Mutating an antibody Fv against rubrerythrin

The target is rubrerythrin from Tissierellia, possibly a single domain of it. The binding site is a helical surface that mixes charged, polar and hydrophobic side chains.

Target sequence: MQEILDGILHAIEDEIQSQKHYQILSEKADDPKVKKFFQQLKIDEENHEKSLRTRYEAFKKLSKANIKKVGDESKDN

Starting Fv: VH: EVQLQQSGAELVKAGASVKLSCPASGLDATSGDGHWVKQRPEQGLEWIGRIWLPNLKTKFDPKFQGKATITADTSSNTAYLQLSSLTSEDTAVYYCARGEENIMKYWGQGTTLTVSS VL: DIQMTQSSSSFSVSLGDRVTITCKATEDIYGMVAWYQQKPGSAPRLLISGDNELATGVPSRFSGSGSGKDYTLSITSLQTEDVATYYCQQFLNPPYTFGGGTKLEIK

Here is the predicted structure of the unmutated complex.
């Protein structure tokens, strides 16, 4: 579970860096069509980031639920 | 118990390189991140970079690209920071830290590096 | 890159005070903030991370709050051992930048 949580956070980092990269390429582009293309790529990566955050929070809740379940079993003693 | 026992103080001439070590005990050698942090005398903390121990991939602050190299030896549970082309600006205390989910939970005691002319 | 600003470099405080240290990020960081305490000659110590997760051995008089770009560390009933420099750090995206630090000084 922990390696999955770490891995998702690192994937989110990569998505954020890609967004910054596409912003730079959009700003450097002269052709309006090329500029819009990179702007769209940035938006796509923003959506990927949001999806990854949702998955991280879901796995984080599963991890917390497993810890609580173990704690409750200890209390039954 | 977790211990990060950093290598001892270094006095090195400008232009040379140095390799600092951070052997860890009480932690899984293949889990989480290893981080390095710089603190100049009477200054704040600067994050240098990290190594993700499961795959040994690194990330750096752009300010340290070309200056710093981070490696790890999982068989000895040791992370390393190598600094090249040393200048007086590299004189600082260097901390290693370990943690999960990008959080720096365990810290070494720091290694003082002094760069002489 | 995300910058972290601690607007006060120092506070003069009295024992027993409630102290609030602030930290502002240049972008939303979604609660991905950590707080560290550093005493002279010592390594930083993790106090709090994320959703007000106190690190092991940290007294309950320490708490964290905030959202978006604005985050705070609070110390209730200040003790002598709390006199130190405090750093915020964002851990959303590399470089995992620190704030400039806030030093607590006894009046």
């Amino acid at each position: 579970m922990q390696e999955i949580l770490d891995g998702i956070l690192h994937a989110i980092e990569d998505e954020i860096q890609s967004q910054k990269h596409y912003q730079i390429l959009s700003e450097k582009a002269d052709d309006p069509k090329v500029k819009k293309f990179f702007q769209q790529l940035k938006i796509d990566e923003e959506n990927h980031e949001k999806s990854l955050r949702t998955r991280y929070e879901a796995f984080k809740k599963l991890s917390k639920a497993n810890i609580k379940k173990v704690g409750d079993e200890s209390k039954d003693n | 118990e977790v211990q990060l026992q950093q290598s001892g103080a270094e006095l090195v001439k400008a232009g040379a390189s140095v390799k600092l070590s951070c052997p860890a005990s009480g932690l899984d050698a293949t889990s989480g991140d290893g981080h390095w942090v710089k603190q100049r005398p009477e200054q704040g903390l600067e994050w240098i970079g990290r190594i993700w121990l499961p795959n040994l991939k690194t990330k750096f602050d752009p300010k340290f690209q070309g200056k710093a190299t981070i490696t790890a030896d999982t068989s000895s549970n040791t992370a390393y920071l190598q600094l090249s082309s040393l200048t007086s600006e590299d004189t600082a205390v260097y901390y290693c830290a370990r943690g999960e989910e990008n959080i720096m939970k365990y810290w070494g005691q720091g290694t003082t590096l002094t760069v002489s002319s | 890159d995300i910058q972290m600003t601690q607007s006060s470099s120092s506070f003069s405080v009295s024992l027993g005070d409630r102290v609030t240290i602030t930290c502002k990020a240049t972008e939303d960081i979604y609660g991905m903030v950590a707080w560290y305490q550093q005493k002279p000659g010592s390594a930083p110590r993790l106090l709090i991370s994320g959703d007000n997760e106190l690190a092991t051995g940290v007294p309950s008089r320490f708490s964290g709050s905030g959202s978006g770009k604005d985050y705070t560390l609070s110390i209730t009933s200040l003790q002598t051992e709390d006199v130190a420099t405090y750093y915020c750090q964002q851990f959303l995206n590399p470089p995992y930048t620190f704030g400039g630090g806030t030093k607590l000084e006894i009046k």

Numbering runs sequentially along each chain, with no antibody scheme applied. Nothing here is assayed: all structures and effects on binding are a model's predictions. Each mutant is built on and compared with the incumbent, the best design so far.

1. Problem: Heavy-chain Asp33 hydrogen-bonds to target His10, light-chain Tyr96 to target Glu13, and heavy-chain Asn102 to both. How should heavy-chain Asp33Asn + Asn102Thr + light-chain Tyr96Ser rank against the starting design? Solution: Far below it in predicted binding. The model cannot place the mutant reliably. Disturbing several partners of His10 and Glu13 at once may be the cause.

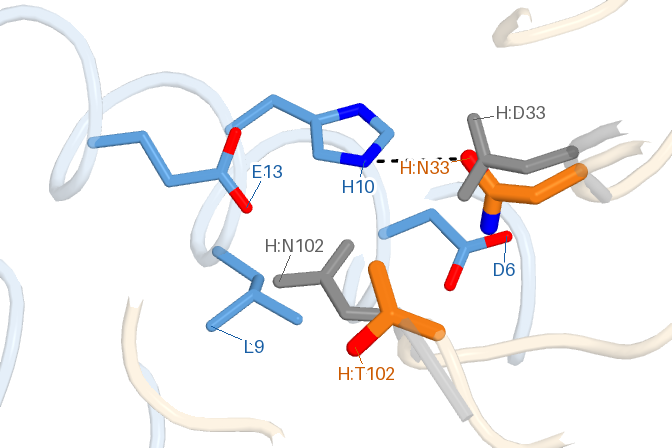
Heavy-chain Asn102Thr + Asp33Asn by target Asp6, Leu9, His10 and Glu13, with old side chains gray, new ones orange and target residues blue. In every panel, a dashed line is a polar contact in that particular model; the text follows the consensus of the predictions, so the two can differ.

2. Problem: Heavy-chain Lys59 forms a salt bridge with target Asp14, heavy-chain Asn102 bonds to target His10 and Glu13, and light-chain Leu92 rests on target Ile16. Would heavy-chain Lys59Val + Asn102Thr + light-chain Leu92Phe be expected to raise or lower binding? Solution: Lower it, most likely. The valine meets target Glu13, the phenylalanine engages target Arg53, and the threonine only grazes the site. Heavy-chain Arg50 also loses His10, so the polar losses probably outweigh the contacts gained.

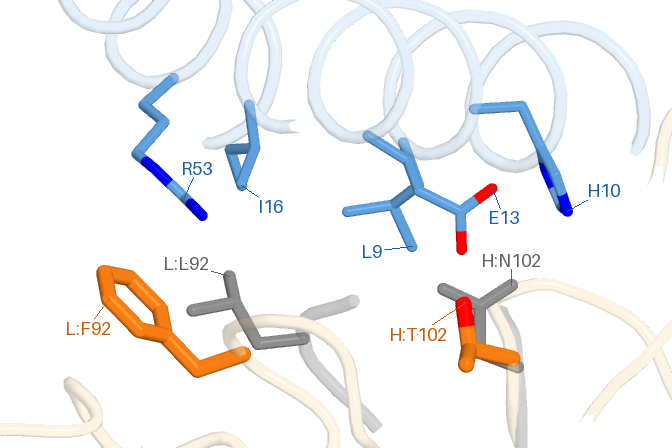
Light-chain Leu92Phe + heavy-chain Asn102Thr by target His10, Glu13, Ile16 and Arg53.

3. Problem: Light-chain Tyr30 lies against target Arg53. Does Tyr30Lys improve complementarity at the interface? Solution: Yes, predicted binding improves, and this mutant becomes the incumbent. The lysine lies against the same arginine, so the contacts do not explain the gain. Attraction to nearby target Glu49 is one possibility.

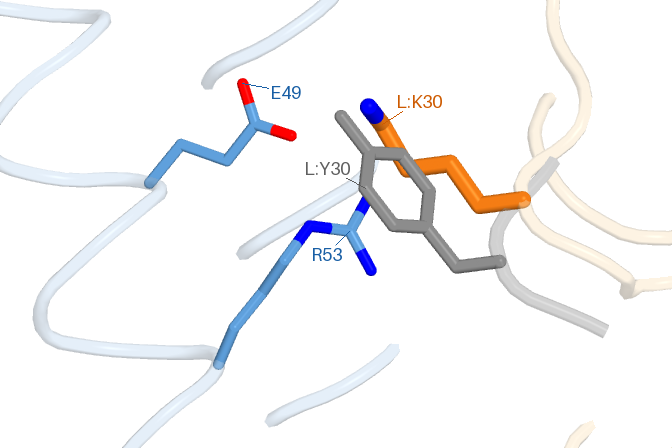
Light-chain Tyr30Lys by target Glu49 and Arg53.

4. Problem: Heavy-chain Trp52 covers target Glu3, Asp6, Gly7 and His10. Does the Fv bind better with Trp52Tyr? Solution: No, it is predicted to bind far worse. No dependable complex emerges. In these surroundings, the smaller ring may be unable to replace tryptophan's broad contact with the helix.

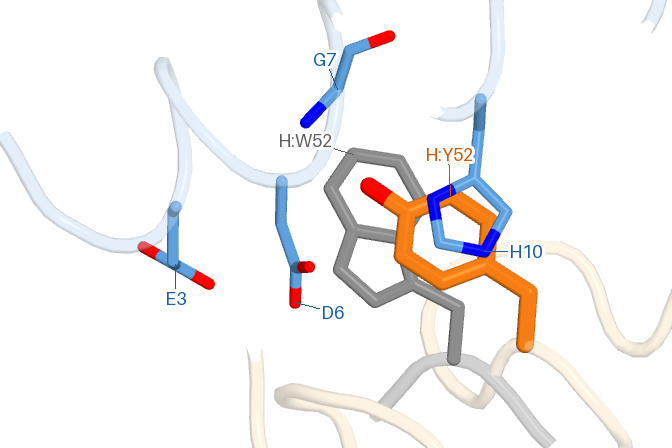
Heavy-chain Trp52Tyr by target Glu3, Asp6, Gly7 and His10.

5. Problem: Light-chain Glu27 forms a salt bridge with target Lys20. Does Glu27Asp make a better, worse or equivalent binder? Solution: A worse one, as modelled. The aspartate has no lasting target contact, and light-chain Asn93 loses its hydrogen bonds to target Gln17 and the Glu13 backbone. The charge is unchanged, but a side chain one carbon shorter apparently cannot reach Lys20.

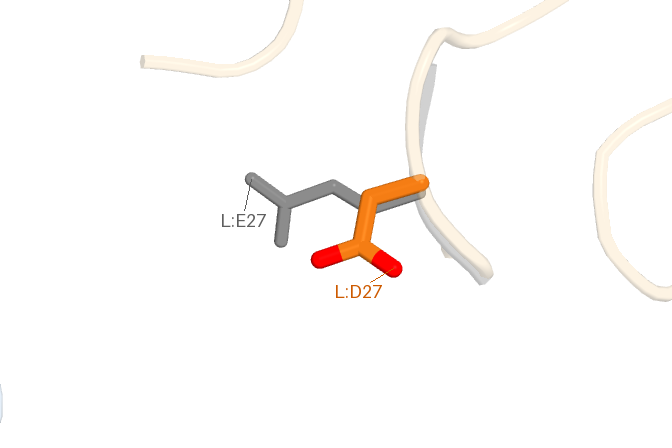
Light-chain Glu27Asp, with the old binder laid onto the new pose and no target residue near enough to draw.

6. Problem: Heavy-chain Pro54 touches target Glu3, while light-chain Pro94 and Tyr96 press against target Glu13, the tyrosine also hydrogen-bonding to it. Where should heavy-chain Pro54Ala + light-chain Pro94Gly + Tyr96Leu rank against the incumbent? Solution: Far below it in computed binding. The mutant's placement is uncertain. Removing the prolines may loosen both loops, and leucine has no hydroxyl to offer Glu13.

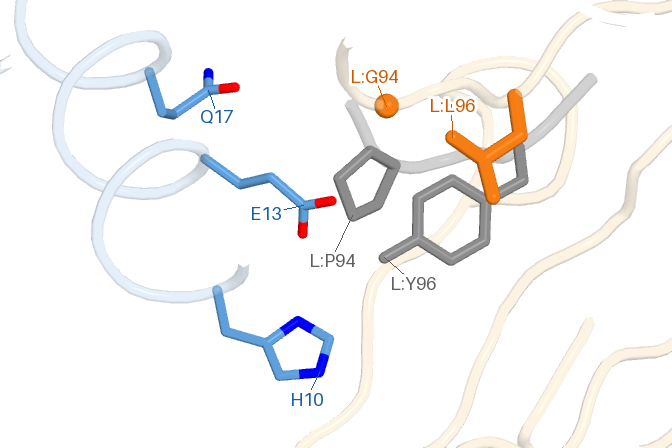
Light-chain Pro94Gly + Tyr96Leu by target His10, Glu13 and Gln17.

7. Problem: Heavy-chain Gly32 grazes target Asp6, light-chain Glu27 pairs with target Lys20, and light-chain Pro94 touches target Glu13. Should heavy-chain Gly32Arg + light-chain Glu27Arg + Pro94Phe raise or lower binding? Solution: Lower it sharply, the model predicts. Neither arginine finds a steady partner. The phenylalanine meets target Glu13 and Gln17, but light-chain Asn93 loses its bond to Gln17. Charge reversal near Lys20 and crowding by the ring could both contribute.

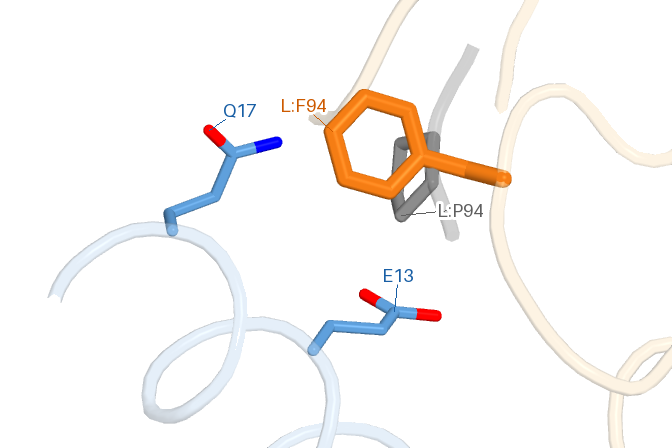
Light-chain Pro94Phe by target Glu13 and Gln17.

8. Problem: Heavy-chain Gly32 brushes target Asp6, heavy-chain Glu100 touches target Gln2, and heavy-chain Tyr106 has no stable target contact. Does Gly32Val + Glu100Lys + Tyr106His improve the fit? Solution: No, predicted binding worsens. The valine rests on Asp6, the lysine keeps Gln2, and the histidine stays unengaged. Heavy-chain Asp33 loses its bond to target His10, and both it and heavy-chain Glu101 now lie near Asp6, suggesting repulsion between acids.

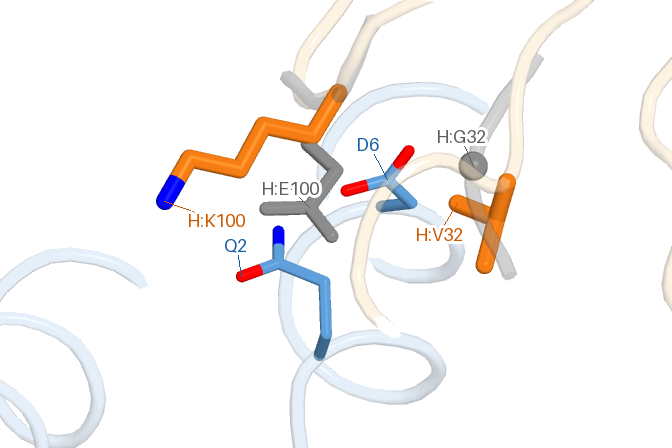
Heavy-chain Glu100Lys + Gly32Val by target Gln2 and Asp6.

9. Problem: Heavy-chain Pro54 touches target Glu3, and heavy-chain Asn102 bonds to target His10 and Glu13. Light-chain Asn93 contacts target Ile16 and bonds to target Gln17 and the Glu13 backbone. Is binding better with heavy-chain Pro54Ala + Asn102Gly + light-chain Asn93Leu? Solution: No, it is computed to be far worse. With no trustworthy structure, the cause is unclear, though glycine may leave a gap beside His10.

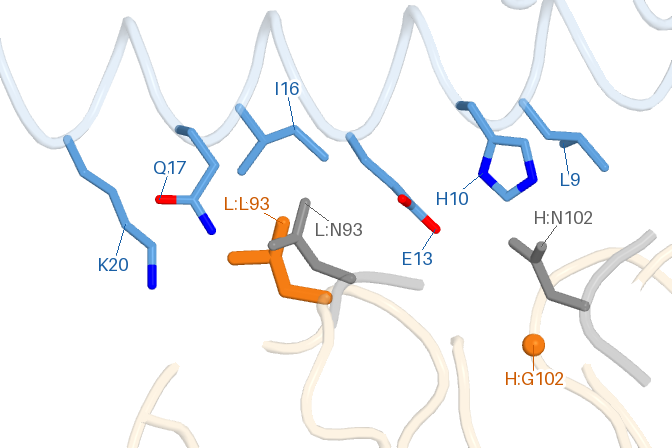
Light-chain Asn93Leu + heavy-chain Asn102Gly by target His10, Glu13, Ile16 and Gln17.

10. Problem: Heavy-chain Glu101 hydrogen-bonds to target Gln2 and Tyr56, pairs with target Lys60, lies on target Leu5 and Leu9, and bonds through its backbone to target Asp6. Is the Glu101Val mutant better, worse or equivalent? Solution: A far worse binder, by prediction. Valine keeps the leucine contacts and backbone bond but loses the side-chain hydrogen bonds and salt bridge, and some contacts elsewhere slip. The carboxylate therefore looks like an anchor.

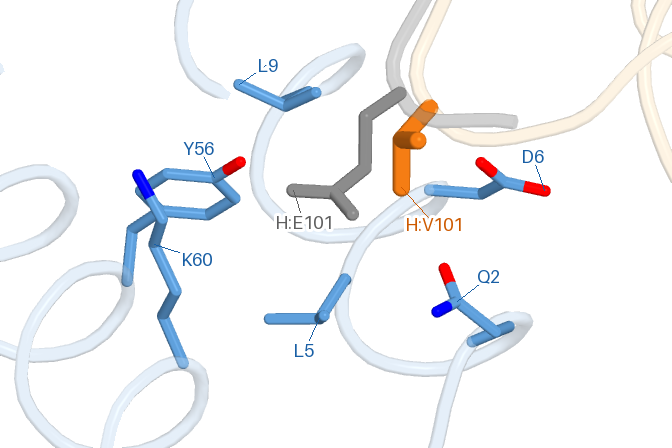
Heavy-chain Glu101Val by target Gln2, Leu5, Leu9, Tyr56 and Lys60.

11. Problem: Heavy-chain Asp33 bonds to target His10, heavy-chain Pro54 touches target Glu3, and light-chain Tyr96 bonds to target Glu13. How should heavy-chain Asp33Val + Pro54Ser + light-chain Tyr96Leu rank? Solution: Far below the incumbent in modelled binding. No convincing arrangement is found. Valine and leucine cannot supply those hydrogen bonds, which plausibly leaves His10 and Glu13 poorly matched.

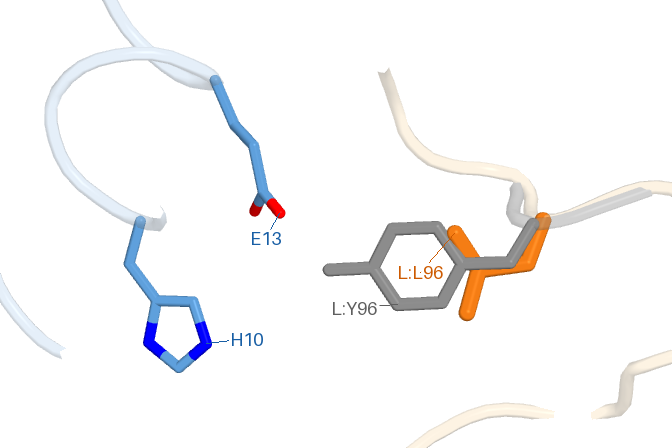
Light-chain Tyr96Leu by target His10 and Glu13, with the mutant laid onto the earlier design's pose.

12. Problem: Heavy-chain Arg50 lies against target His10, hydrogen-bonds to it, and forms a salt bridge with target Glu13. Would Arg50Pro raise or lower binding? Solution: It is expected to lower it greatly. The model no longer settles on a binding mode. Proline removes the charge and reach that link these target residues, and may also distort the backbone.

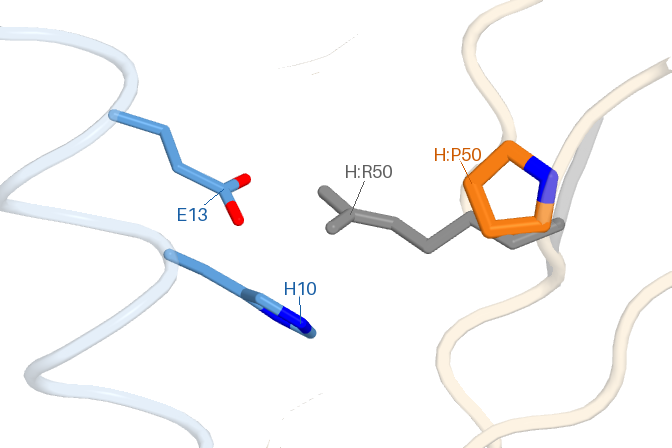
Heavy-chain Arg50Pro by target His10 and Glu13, with the mutant superposed on the earlier design's pose.

13. Problem: Heavy-chain Asp33 and Arg50 bond to target His10, the arginine also pairing with target Glu13, and heavy-chain Glu100 touches target Gln2. Does Asp33Gly + Arg50Lys + Glu100Asp improve complementarity? Solution: No, predicted binding worsens greatly. The structure is too uncertain to read. Two mutations preserve charge, but lysine lacks arginine's flat hydrogen-bonding group and glycine has no side chain, so the network around His10 probably suffers.

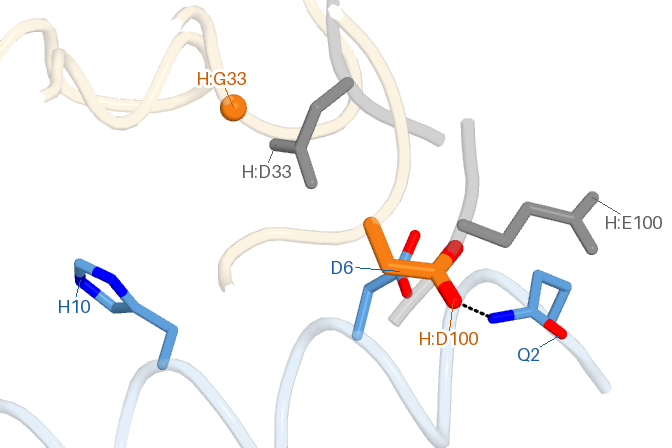
Heavy-chain Glu100Asp + Asp33Gly by target Gln2, Asp6 and His10.

14. Problem: Heavy-chain Glu100 touches target Gln2, heavy-chain Lys105 has no steady target partner, and light-chain Asn93 bonds to target Glu13 and Gln17 beside Ile16. Does the Fv bind better with heavy-chain Glu100Ser + Lys105Asp + light-chain Asn93Leu? Solution: Yes, better by prediction, and all three mutations enter the incumbent. The serine keeps Gln2, the aspartate stays unengaged, and the leucine spreads over target Glu13, Ile16, Gln17 and Lys20. Nonpolar packing may repay the lost bonds, but Asn93Leu also appears in mutant 9 and cannot take the credit alone.

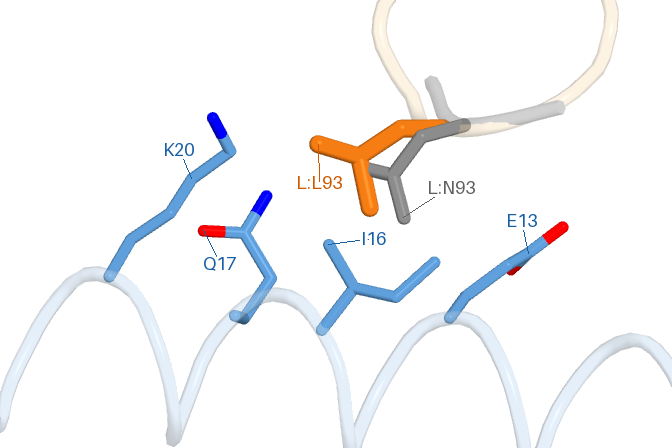
Light-chain Asn93Leu by target Glu13, Ile16, Gln17 and Lys20.

15. Problem: Heavy-chain Trp52 covers the target helix from Glu3 to His10, heavy-chain Glu101 holds target Gln2, Tyr56 and Lys60, and light-chain Lys30 touches target Arg53. Is heavy-chain Trp52Asn + Glu101Ile + light-chain Lys30Tyr better, worse or equivalent? Solution: A far worse binder, as computed. Its contacts cannot be assigned reliably. Losing the carboxylate, as in mutant 10, probably combines with losing the tryptophan ring and undoing mutant 3.

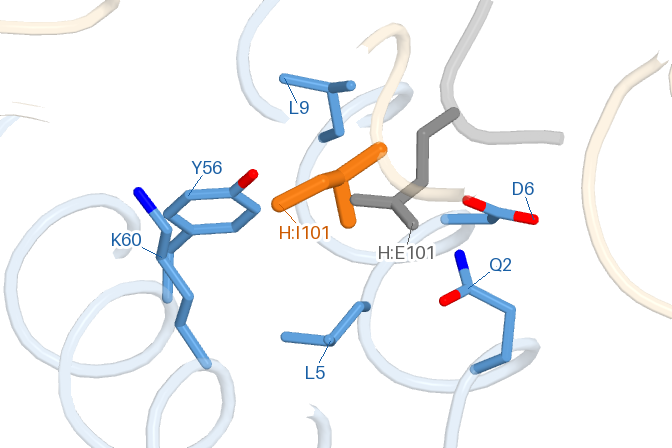
Heavy-chain Glu101Ile by target Gln2, Leu5, Leu9, Tyr56 and Lys60.

16. Problem: Heavy-chain Pro54 touches target Glu3, heavy-chain Glu101 holds target Gln2, Tyr56 and Lys60, and light-chain Met32 skims target Leu9 and Arg53. Where should heavy-chain Pro54Arg + Glu101Ser + light-chain Met32Phe rank? Solution: Far below the incumbent in predicted binding. The arginine gains a salt bridge with Glu3, and the phenylalanine rests on Leu9. The serine still bonds to target Gln2 and Asp6 but gives up Leu5, Leu9, Tyr56 and Lys60, which likely outweighs those gains.

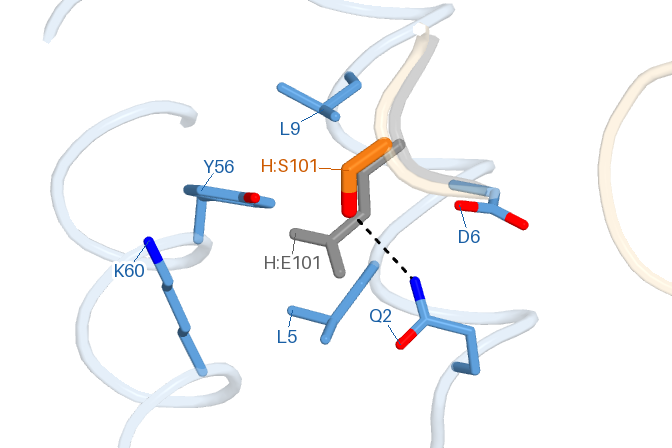
Heavy-chain Glu101Ser by target Gln2, Asp6, Tyr56 and Lys60.

17. Problem: Heavy-chain Trp52 covers target Glu3, Asp6, Gly7 and His10. Heavy-chain Asn102 touches target Leu9 and bonds to His10 and Glu13, while light-chain Met32 skims target Leu9 and Arg53. Would heavy-chain Trp52Tyr + Asn102Leu + light-chain Met32Gln be expected to raise or lower binding? Solution: Raise it, most likely, making this the incumbent. The tyrosine touches only His10, the leucine lies on Leu9 and His10, and the glutamine hydrogen-bonds to Arg53. Light-chain Lys30 gains a salt bridge with target Glu49, though it sits near Arg53's like charge, and heavy-chain Arg50 loses its bond to His10. Since Trp52Tyr alone fares badly in mutant 4, the changed surroundings probably compensate for it or accommodate it.

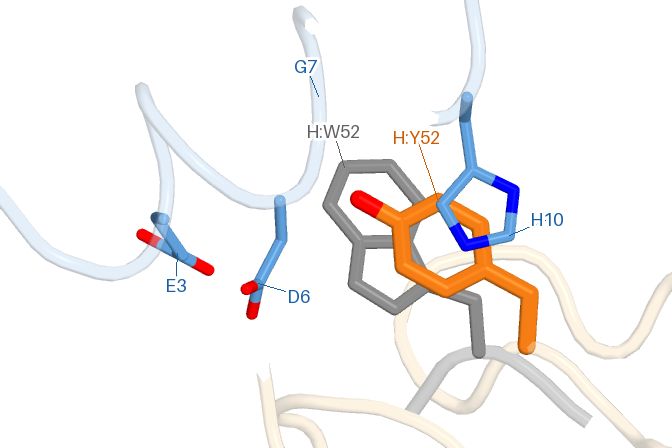
Heavy-chain Trp52Tyr by target Glu3, Asp6, Gly7 and His10.

Mutant 17 is the best design overall and is predicted to bind far better than the start, with a confidently modelled interface. It carries heavy-chain Trp52Tyr + Glu100Ser + Asn102Leu + Lys105Asp and light-chain Tyr30Lys + Met32Gln + Asn93Leu.

Final Fv: VH: EVQLQQSGAELVKAGASVKLSCPASGLDATSGDGHWVKQRPEQGLEWIGRIYLPNLKTKFDPKFQGKATITADTSSNTAYLQLSSLTSEDTAVYYCARGSELIMDYWGQGTTLTVSS VL: DIQMTQSSSSFSVSLGDRVTITCKATEDIKGQVAWYQQKPGSAPRLLISGDNELATGVPSRFSGSGSGKDYTLSITSLQTEDVATYYCQQFLLPPYTFGGGTKLEIK

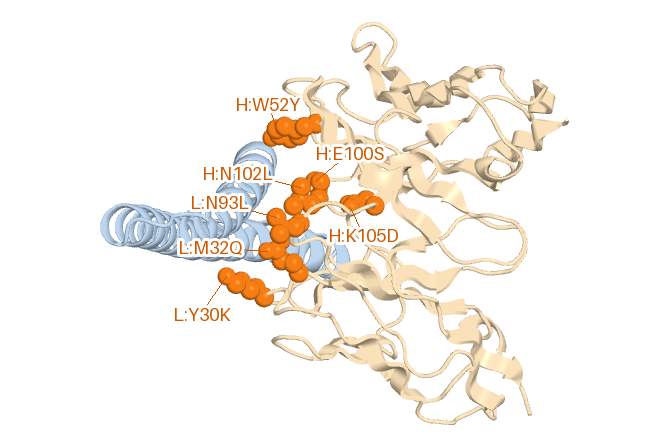
The whole final complex, with the target pale blue, the binder pale orange and side chains that differ from the start as orange spheres.

What does this target want from a binder? The predictions favor a long acid, heavy-chain Glu101, that crosses target Leu5 and Leu9 to reach Gln2, Tyr56 and Lys60. They also favor polar partners for target His10 and Glu13, supplied by heavy-chain Asp33 and Arg50 and light-chain Tyr96. Single mutations support glutamate over aspartate at light-chain 27, facing target Lys20, and lysine over tyrosine at light-chain 30, near target Glu49 and Arg53.

Other preferences rest only on combinations: leucine at heavy-chain 102 against target Leu9 and His10, leucine at light-chain 93 over target Ile16, and glutamine at light-chain 32 for target Arg53. Heavy-chain 52 appears to need an aromatic ring against His10, with the choice of ring depending on its surroundings. The predictions argue against shortening the salt-bridging glutamates, trading heavy-chain Glu101 for a hydrophobic residue, putting proline at heavy-chain 50, or stripping several polar partners from target His10 and Glu13 together.